# Redesigning an antibody Fv against HypC

The target is the hydrogenase assembly chaperone HypC from Clostridia: MCVALPGKIVELNGNLATVDFNGNKVVADSGLVNVAIGDNVLVHAGCIIQKMDDKLANEMNELFNEIEGLSI

The starting Fv, numbered sequentially along each chain: VH: QVQLQESGPGLVAPSQSLSITCTVSGFSLTDYAVNWVRQPPGKGLEWLGMIKRDGTANYNSALKSRLSISKDNSKSQVFLKMNSLHTDDTARYYCARKGISRFDYWGQGTTLTVSS VL: DIVLTQSPASLSASVGETVTITCRASGNIYLQLAWYQQKQGKSPQLLVYSADTLLDGVPSRFSGSGSGTQYSLKINSLQPEDFGSYYCQHLLKYPLTFGGGTKLEIK

Folding the sequences together gives this model.
Amino acid sequence: MCVALPGKIVELNGNLATVDFNGNKVVADSGLVNVAIGDNVLVHAGCIIQKMDDKLANEMNELFNEIEGLSI
Amino acid sequence: QVQLQESGPGLVAPSQSLSITCTVSGFSLTDYAVNWVRQPPGKGLEWLGMIKRDGTANYNSALKSRLSISKDNSKSQVFLKMNSLHTDDTARYYCARKGISRFDYWGQGTTLTVSS
Amino acid sequence: DIVLTQSPASLSASVGETVTITCRASGNIYLQLAWYQQKQGKSPQLLVYSADTLLDGVPSRFSGSGSGTQYSLKINSLQPEDFGSYYCQHLLKYPLTFGGGTKLEIK
């Protein structure tokens, strides 16, 4: 996965977080950022880079939805 | 192969209206949004607006009152209309396909000159 | 609206040098940045997206980096064909604005 995408944390296990990208769940390293279940986060190169507010995450996802068959 | 090609009138008088057509091939307008970008001679790129897959559009707020973007999915054409032209609207006009976090394919552009 | 400020506005360099072009955003753009090259009389061509992802076929001497509000395009071992203008663009939210551009001239 080459692009930076917003997703929602649905599970935490140590330094690993399960991040949901519109139903596609991927495990990412959470060691760089303090996160909680329900947070919107930016994931890049398998790492959570930062937290995002919900409104911004929704706006970004709307722009991503302008591409048929988005693959993560 | 993905292609976009702009066509327009070339020369238009001030206060008149512009209509430029972007003809696309190699993808469907129901699958990808298309953007309009202009570049005045010797100057930078200015985003004008985007037509989304569902046919709704978002515009540069500075131009919104004069600007209309529409499309015909069956003809693979996107249309840019601009009213009340000024000489400052002289530029090369591009259409570009939106990919994820990028404009991945651009047309060659078409030049509009607004002059008496 | 997010404003992108590119620097320098113009730059002269010799073949073989390394150059860096910067793009500063007025707010966090969360890696939603693309870089384009435009040669004289041609349309822009994508080089980098998502701040650091190089488009397939772009020479590896190009690299993008940055986060938050600060981003850079680096060209190692500058070649004669790298002459032209470079633009950053953010794709965070509407409007999808461009930086003012950087003109790269080869000495």

Every structure and binding outcome here was computed, and none was measured in an experiment.

## Step 1: heavy-chain Y32Q + light-chain T53S

The Y32Q + T53S variant probably bound the target far worse than the starting design. Heavy-chain Y32 had only grazed target E66 and I67, while light-chain T53 had hydrogen-bonded to the backbone of target C2. The variant could not be placed reliably on the target, and these modest contacts did not explain so large a drop.

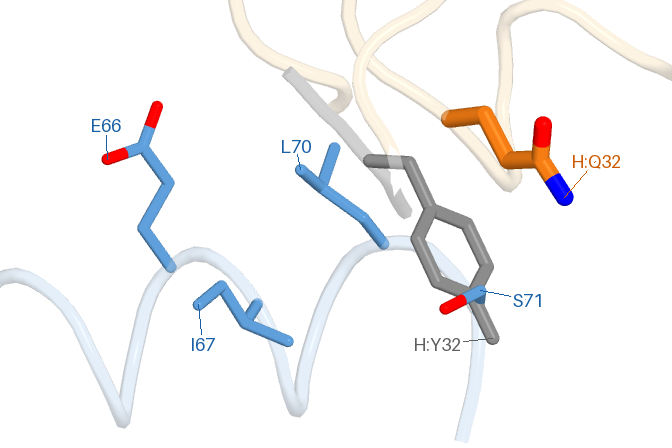
Heavy-chain Y32Q near target E66, I67, L70 and S71, with the old side chain gray, the new one orange and target residues blue. Dashes in these pictures mark polar contacts in a single prediction; the text follows the consensus of the predictions, so the two can differ.

## Step 2: heavy-chain Y32Q + G99R + light-chain T53S

The Y32Q + G99R + T53S variant was predicted to lose much of its affinity. Heavy-chain G99, in CDR-H3, had lain just within reach of target I67. Adding a long, positively charged side chain there did not rescue the other two changes, and the binding geometry was again uncertain.

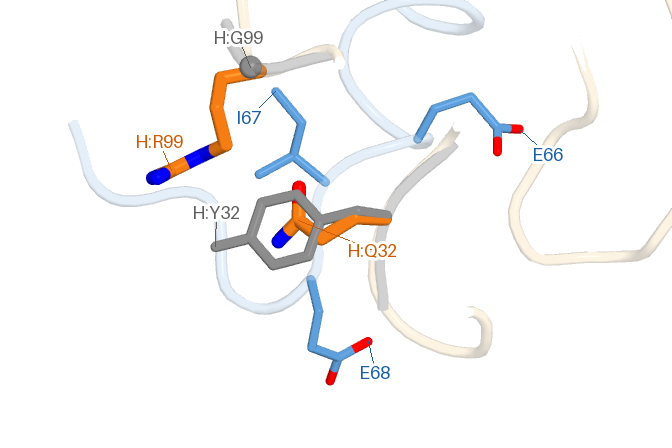
Heavy-chain G99R and Y32Q laid onto the earlier pose, beside target E66, I67 and E68.

## Step 3: heavy-chain S101W + light-chain L31I

In the S101W + L31I variant, predicted recognition of the target was poorer. Heavy-chain S101 had brushed target F64, and light-chain L31 had rested against target A4, L42 and H44. No dependable complex emerged. Tryptophan's bulk or isoleucine's branching near the backbone could have disturbed the fit.

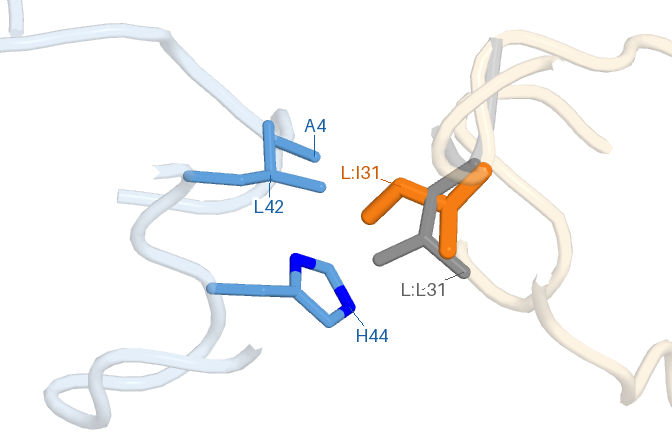
Light-chain L31I laid onto the earlier pose, beside target A4, L42 and H44.

## Step 4: heavy-chain K98F + light-chain T53S

With K98F + T53S, modelled binding to the target was enhanced. Heavy-chain K98 had hydrogen-bonded to the backbone of target L63, whereas phenylalanine lay against target L63, E66 and I67. Light-chain S53 kept the bond to target C2, and light-chain Y49 gained contact with that residue.

An aromatic ring plausibly suited this largely nonpolar stretch of helix, although neither change was tested alone. Both were carried into the working design.

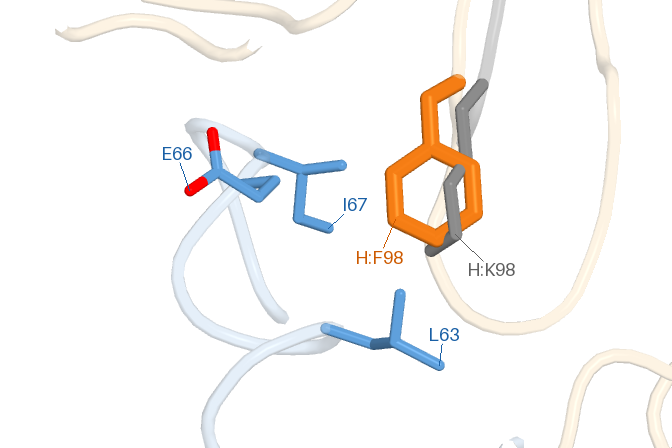
Heavy-chain K98F with target L63, E66 and I67.

## Step 5: heavy-chain F98W

Relative to the working design, F98W made the predicted interaction neither stronger nor weaker. Tryptophan still met target L63 and E66 and added a hydrogen bond to the L63 backbone. However, it gave up target I67, and heavy-chain I100 lost target V3. The gains and losses seemed to cancel, and F98 stayed.

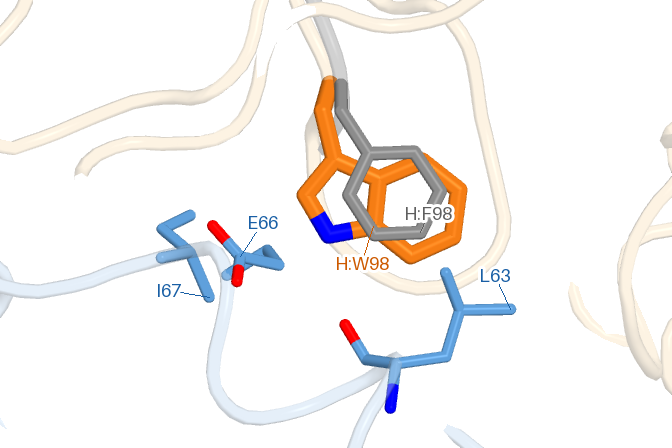
Heavy-chain F98W with target L63, E66 and I67.

## Step 6: heavy-chain K52H + F98K + G99M

The K52H + F98K + G99M variant probably bound far worse. It shortened heavy-chain K52, which had leaned on target E66, removed the ring facing target L63, E66 and I67, and added bulk at position 99. With no trustworthy model of the complex, the loss could not be assigned to any one change.

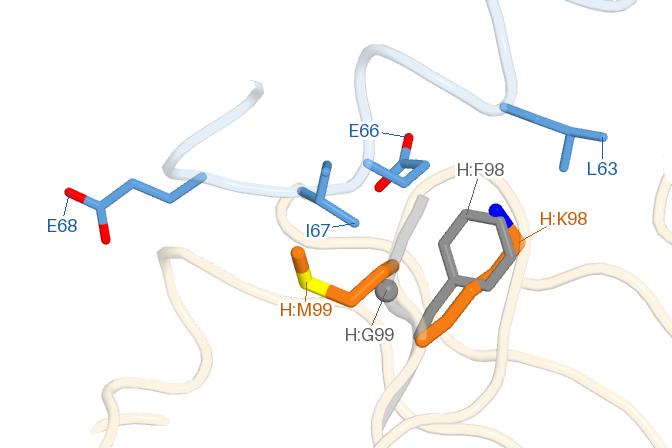
Heavy-chain F98K and G99M laid onto the earlier pose, beside target L63, E66, I67 and E68.

## Step 7: light-chain Y30K

The Y30K variant suffered a large loss of predicted affinity. Light-chain Y30, in CDR-L1, had spread across target Q50, M52 and L56, and without it the Fv found no clear placement. A flexible, charged lysine was likely a poor substitute for a broad ring against methionine and leucine.

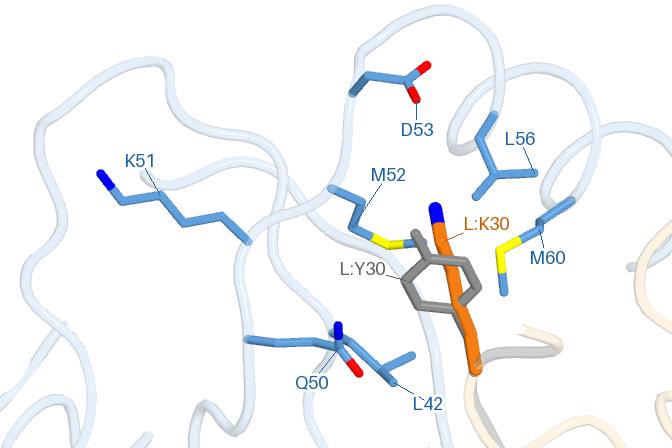
Light-chain Y30K laid onto the earlier pose, beside target L42, Q50, K51, M52, D53, L56 and M60.

## Step 8: heavy-chain D31Y + R53F + R102A

In the D31Y + R53F + R102A variant, computed recognition was much poorer. Heavy-chain D31 had shared a backbone hydrogen bond with target E68, despite their like charges. Heavy-chain R53 had hydrogen-bonded to target N65 and E66, and R102 had skimmed target V3. The new arrangement was unresolved, but removing two arginines may have been costly against an acidic target.

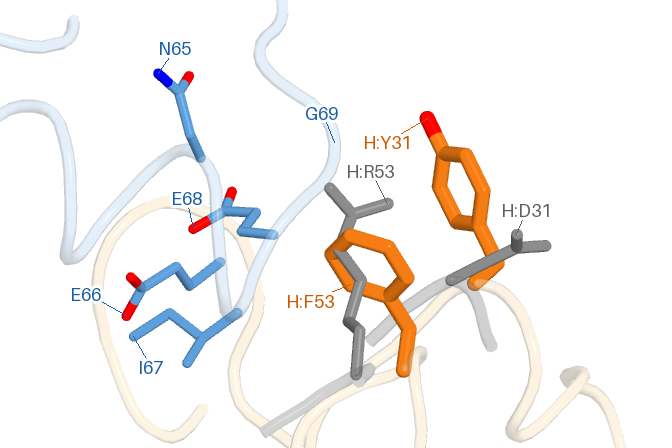
Heavy-chain R53F and D31Y with target N65, E66, I67, E68 and G69.

## Step 9: light-chain D52W + L96K

Predicted binding was sharply diminished by D52W + L96K. Light-chain D52 had accepted or shared a hydrogen bond with target H44, and light-chain L96 had sat at the edge of target L63. The variant gave no credible docking. Losing the histidine's small polar partner or putting a charge beside a leucine could each have contributed.

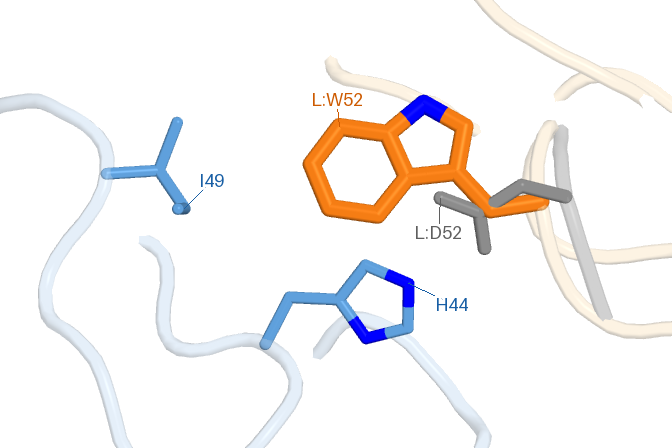
Light-chain D52W with target H44 and I49.

## Step 10: heavy-chain M50A + G99F + I100L

Relative to the working design, M50A + G99F + I100L made the modelled interaction weaker. Heavy-chain A50 lost methionine's faint contact with target L63. F99 reached target I67 and L70, while L100 kept target V3, I67 and L70 but lost F64.

Heavy-chain R53 gained a hydrogen bond to the backbone of target E66, and light-chain K93 formed a salt bridge with target E59. Heavy-chain D31 and A33, however, lost their backbone bonds to target E68 and E66. The added nonpolar contact apparently did not repay the disruption.

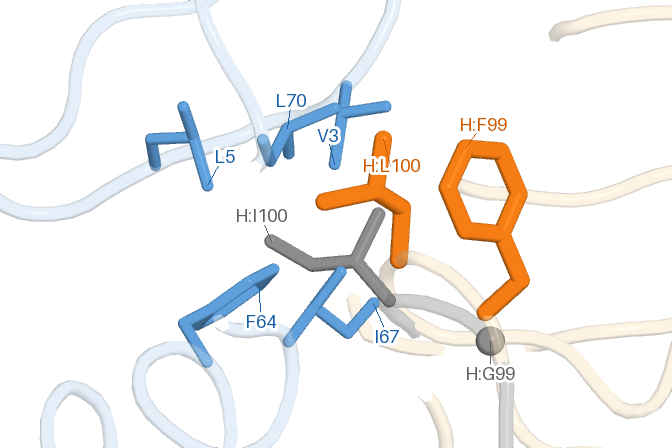
Heavy-chain I100L and G99F with target V3, L5, F64, I67 and L70.

## Step 11: heavy-chain K52Y

The K52Y variant probably bound far worse. Heavy-chain K52, in CDR-H2, had lain against target E66, and the tyrosine variant had no convincing binding mode. A flexible, positive side chain likely suited that glutamate better than a ring, a reading also consistent with the histidine in step 6.

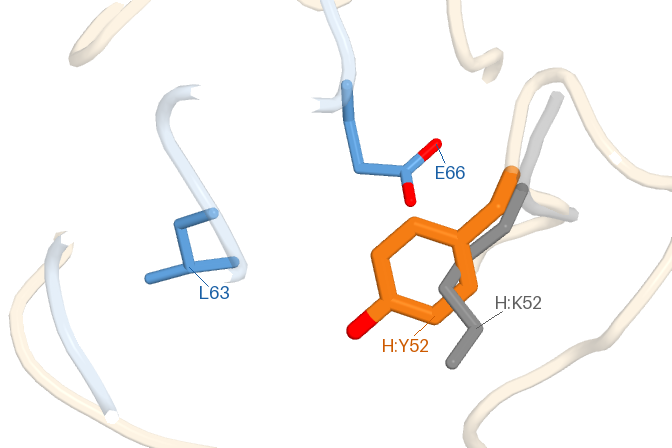
Heavy-chain K52Y laid onto the earlier pose, beside target L63 and E66.

## Step 12: heavy-chain R53L + I100W

The R53L + I100W variant lost predicted affinity. Heavy-chain L53 held on to target E66 but lost the hydrogen bond to the backbone of target N65. Where heavy-chain I100 had nestled among target V3, F64, I67 and L70, tryptophan reached only I67, suggesting it was too large for the site. Heavy-chain Y32 and A33 and light-chain L31 also shed contacts.

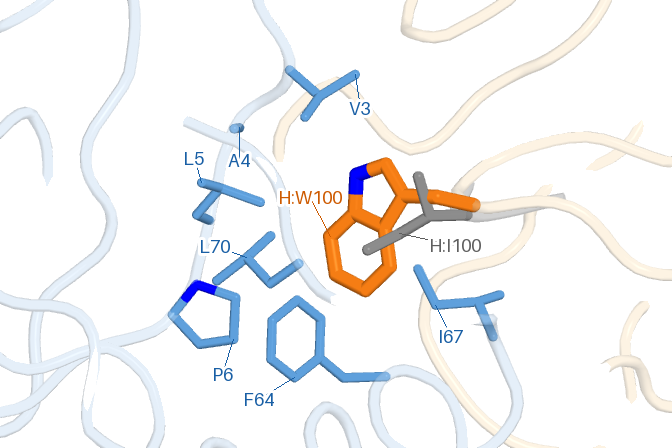
Heavy-chain I100W with target V3, A4, L5, P6, F64, I67 and L70.

## Step 13: heavy-chain D31R + light-chain L31G + Y94E

In the D31R + L31G + Y94E variant, predicted recognition was far poorer, and the position of the Fv was unclear. Arginine at heavy-chain 31 might have complemented target E68. But light-chain L31G removed the side chain covering target A4, L42, H44 and I49, and light-chain Y94E put a charge where a ring had met target L63. Those losses may have masked any benefit.

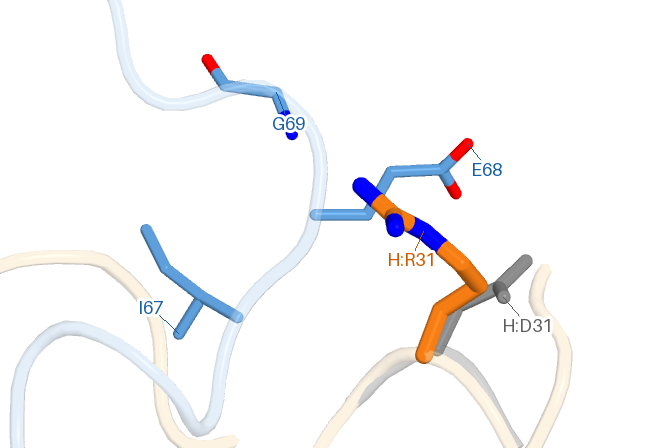
Heavy-chain D31R laid onto the earlier pose, beside target I67, E68 and G69.

## Step 14: heavy-chain G99F + light-chain L92Y

Computed binding was greatly diminished by G99F + L92Y. Light-chain L92 had fitted against target L56 and M60, and heavy-chain G99 had hardly reached target I67. No reliable structure resulted. Since F99 had been accommodated in step 10, crowding by the tyrosine was a possible cause, though it was not tested alone.

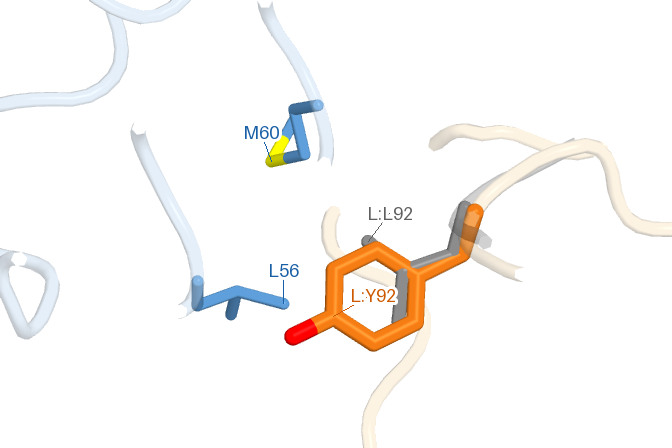
Light-chain L92Y laid onto the earlier pose, beside target L56 and M60.

## Step 15: heavy-chain Y32R + A33G

Y32R + A33G left the predicted interaction about as strong as the working design's. Heavy-chain R32 kept target I67 but not E68, and G33 lost alanine's backbone bond and most of its contact with target E66. Heavy-chain D31 let go of target E68, and light-chain L31 of target L42. New contacts from heavy-chain M50 and R53 to target E66 may have compensated. Neither change was kept.

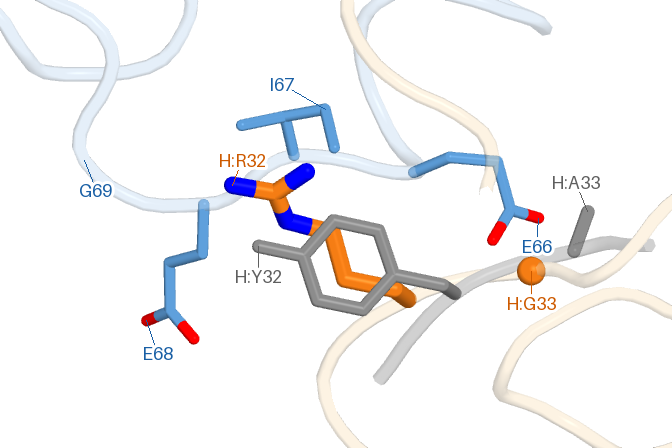
Heavy-chain Y32R and A33G with target E66, I67, E68 and G69.

## Step 16: heavy-chain Y32Q + G99R + light-chain A51G

The Y32Q + G99R + A51G variant probably bound far better. Heavy-chain Q32 touched target I67 and E68 more lightly than tyrosine had, while R99 formed a salt bridge with E68 and heavy-chain D31 withdrew from it. Heavy-chain K52 gained a salt bridge with target E66, and A33 moved its backbone bond from target E66 to I67. Light-chain position 51 made no lasting contact before or after.

Pairing both glutamates with positive charges was a plausible source of the gain. Yet the same two heavy-chain changes had fared badly in step 2, without heavy-chain F98 or light-chain G51, so context evidently mattered. All three changes joined the working design.

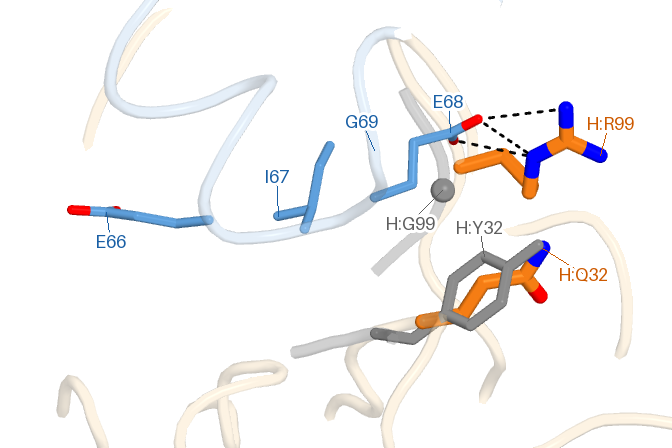
Heavy-chain Y32Q and G99R with target E66, I67, E68 and G69.

## Step 17: heavy-chain D104N

The D104N variant gained a great deal of predicted affinity. Neither residue at this CDR-H3 position made steady contact with the target. Elsewhere, heavy-chain D31 gained a backbone bond and close contact with target L70, and Q32 bonded to the backbone of target E68. Heavy-chain A33 lost target I67, and K52 lost its salt bridge.

The effect appeared indirect: removing a negative charge may have eased repulsion from the acidic target or shifted the loop. N104 was carried forward.

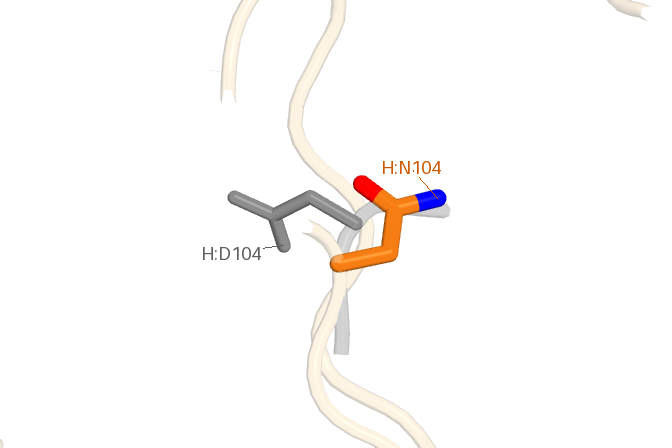
Heavy-chain D104N, with the old binder laid onto the new pose and no target residue close enough to draw.

## Step 18: light-chain L96F

In the L96F variant, modelled recognition was much poorer. Phenylalanine kept leucine's contact with target L63 and added I67, but heavy-chain R53 no longer lay against target E66, nor light-chain Y49 against target V3. The larger ring may have nudged the two chains out of their fit. L96 stayed.

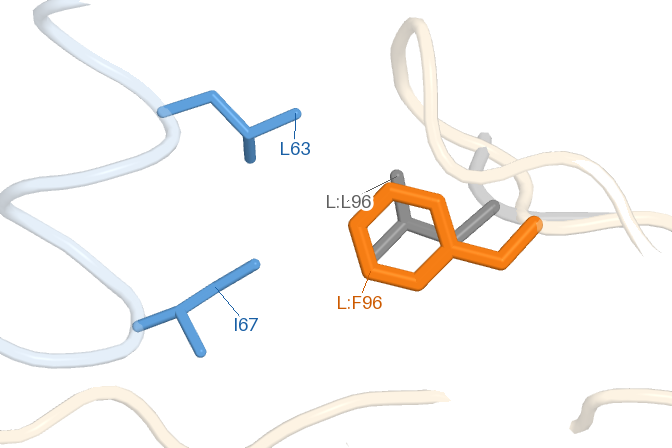
Light-chain L96F with target L63 and I67.

## The final design

The best design came from step 17 and carried heavy-chain Y32Q + K98F + G99R + D104N and light-chain A51G + T53S. It was predicted to bind far better than the start, through a confidently modelled interface.

Its sequences: VH: QVQLQESGPGLVAPSQSLSITCTVSGFSLTDQAVNWVRQPPGKGLEWLGMIKRDGTANYNSALKSRLSISKDNSKSQVFLKMNSLHTDDTARYYCARFRISRFNYWGQGTTLTVSS VL: DIVLTQSPASLSASVGETVTITCRASGNIYLQLAWYQQKQGKSPQLLVYSGDSLLDGVPSRFSGSGSGTQYSLKINSLQPEDFGSYYCQHLLKYPLTFGGGTKLEIK

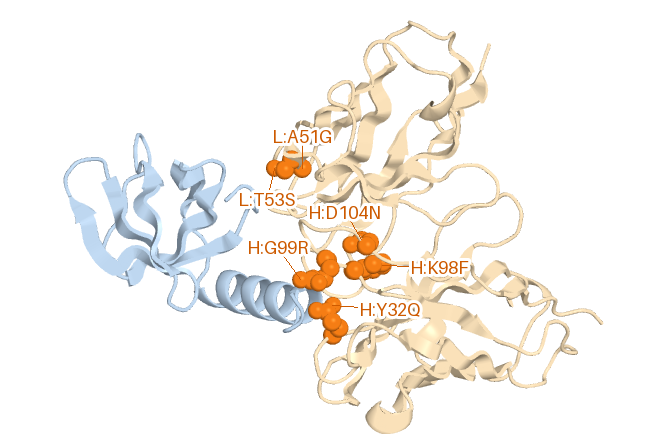
The whole final complex, with the target pale blue, the binder pale orange and the side chains that differ from the start as orange spheres.

## What HypC wants from a binder

The predictions favored positive, hydrogen-bonding side chains along the target's acidic C-terminal end. In the final model, heavy-chain R53 paired with target E66, with K52 alongside. Heavy-chain R99 paired with target E68 and bonded to the backbone of E68, S71 and I72, while heavy-chain D31 and Q32 also held the target's backbone. Neutral asparagine was preferred to aspartate at heavy-chain 104, even without contact.

Nonpolar patches favored closely fitted side chains: heavy-chain I100 against target V3, F64 and I67, light-chain Y30 over target M52 and L56, light-chain L92 at target M60, and light-chain Y94 and L96 at target L63. Either ring served at heavy-chain 98, although F98 was not among the final model's main contacts. Light-chain L31 covered target A4 and H44, with light-chain D52 as the histidine's polar partner.

The clearest things to avoid, each tested alone, were lysine at light-chain 30, tyrosine at heavy-chain 52 and phenylalanine at light-chain 96. Combined changes argued more tentatively against bulk at heavy-chain 100 or light-chain 92, and against charges facing target L63.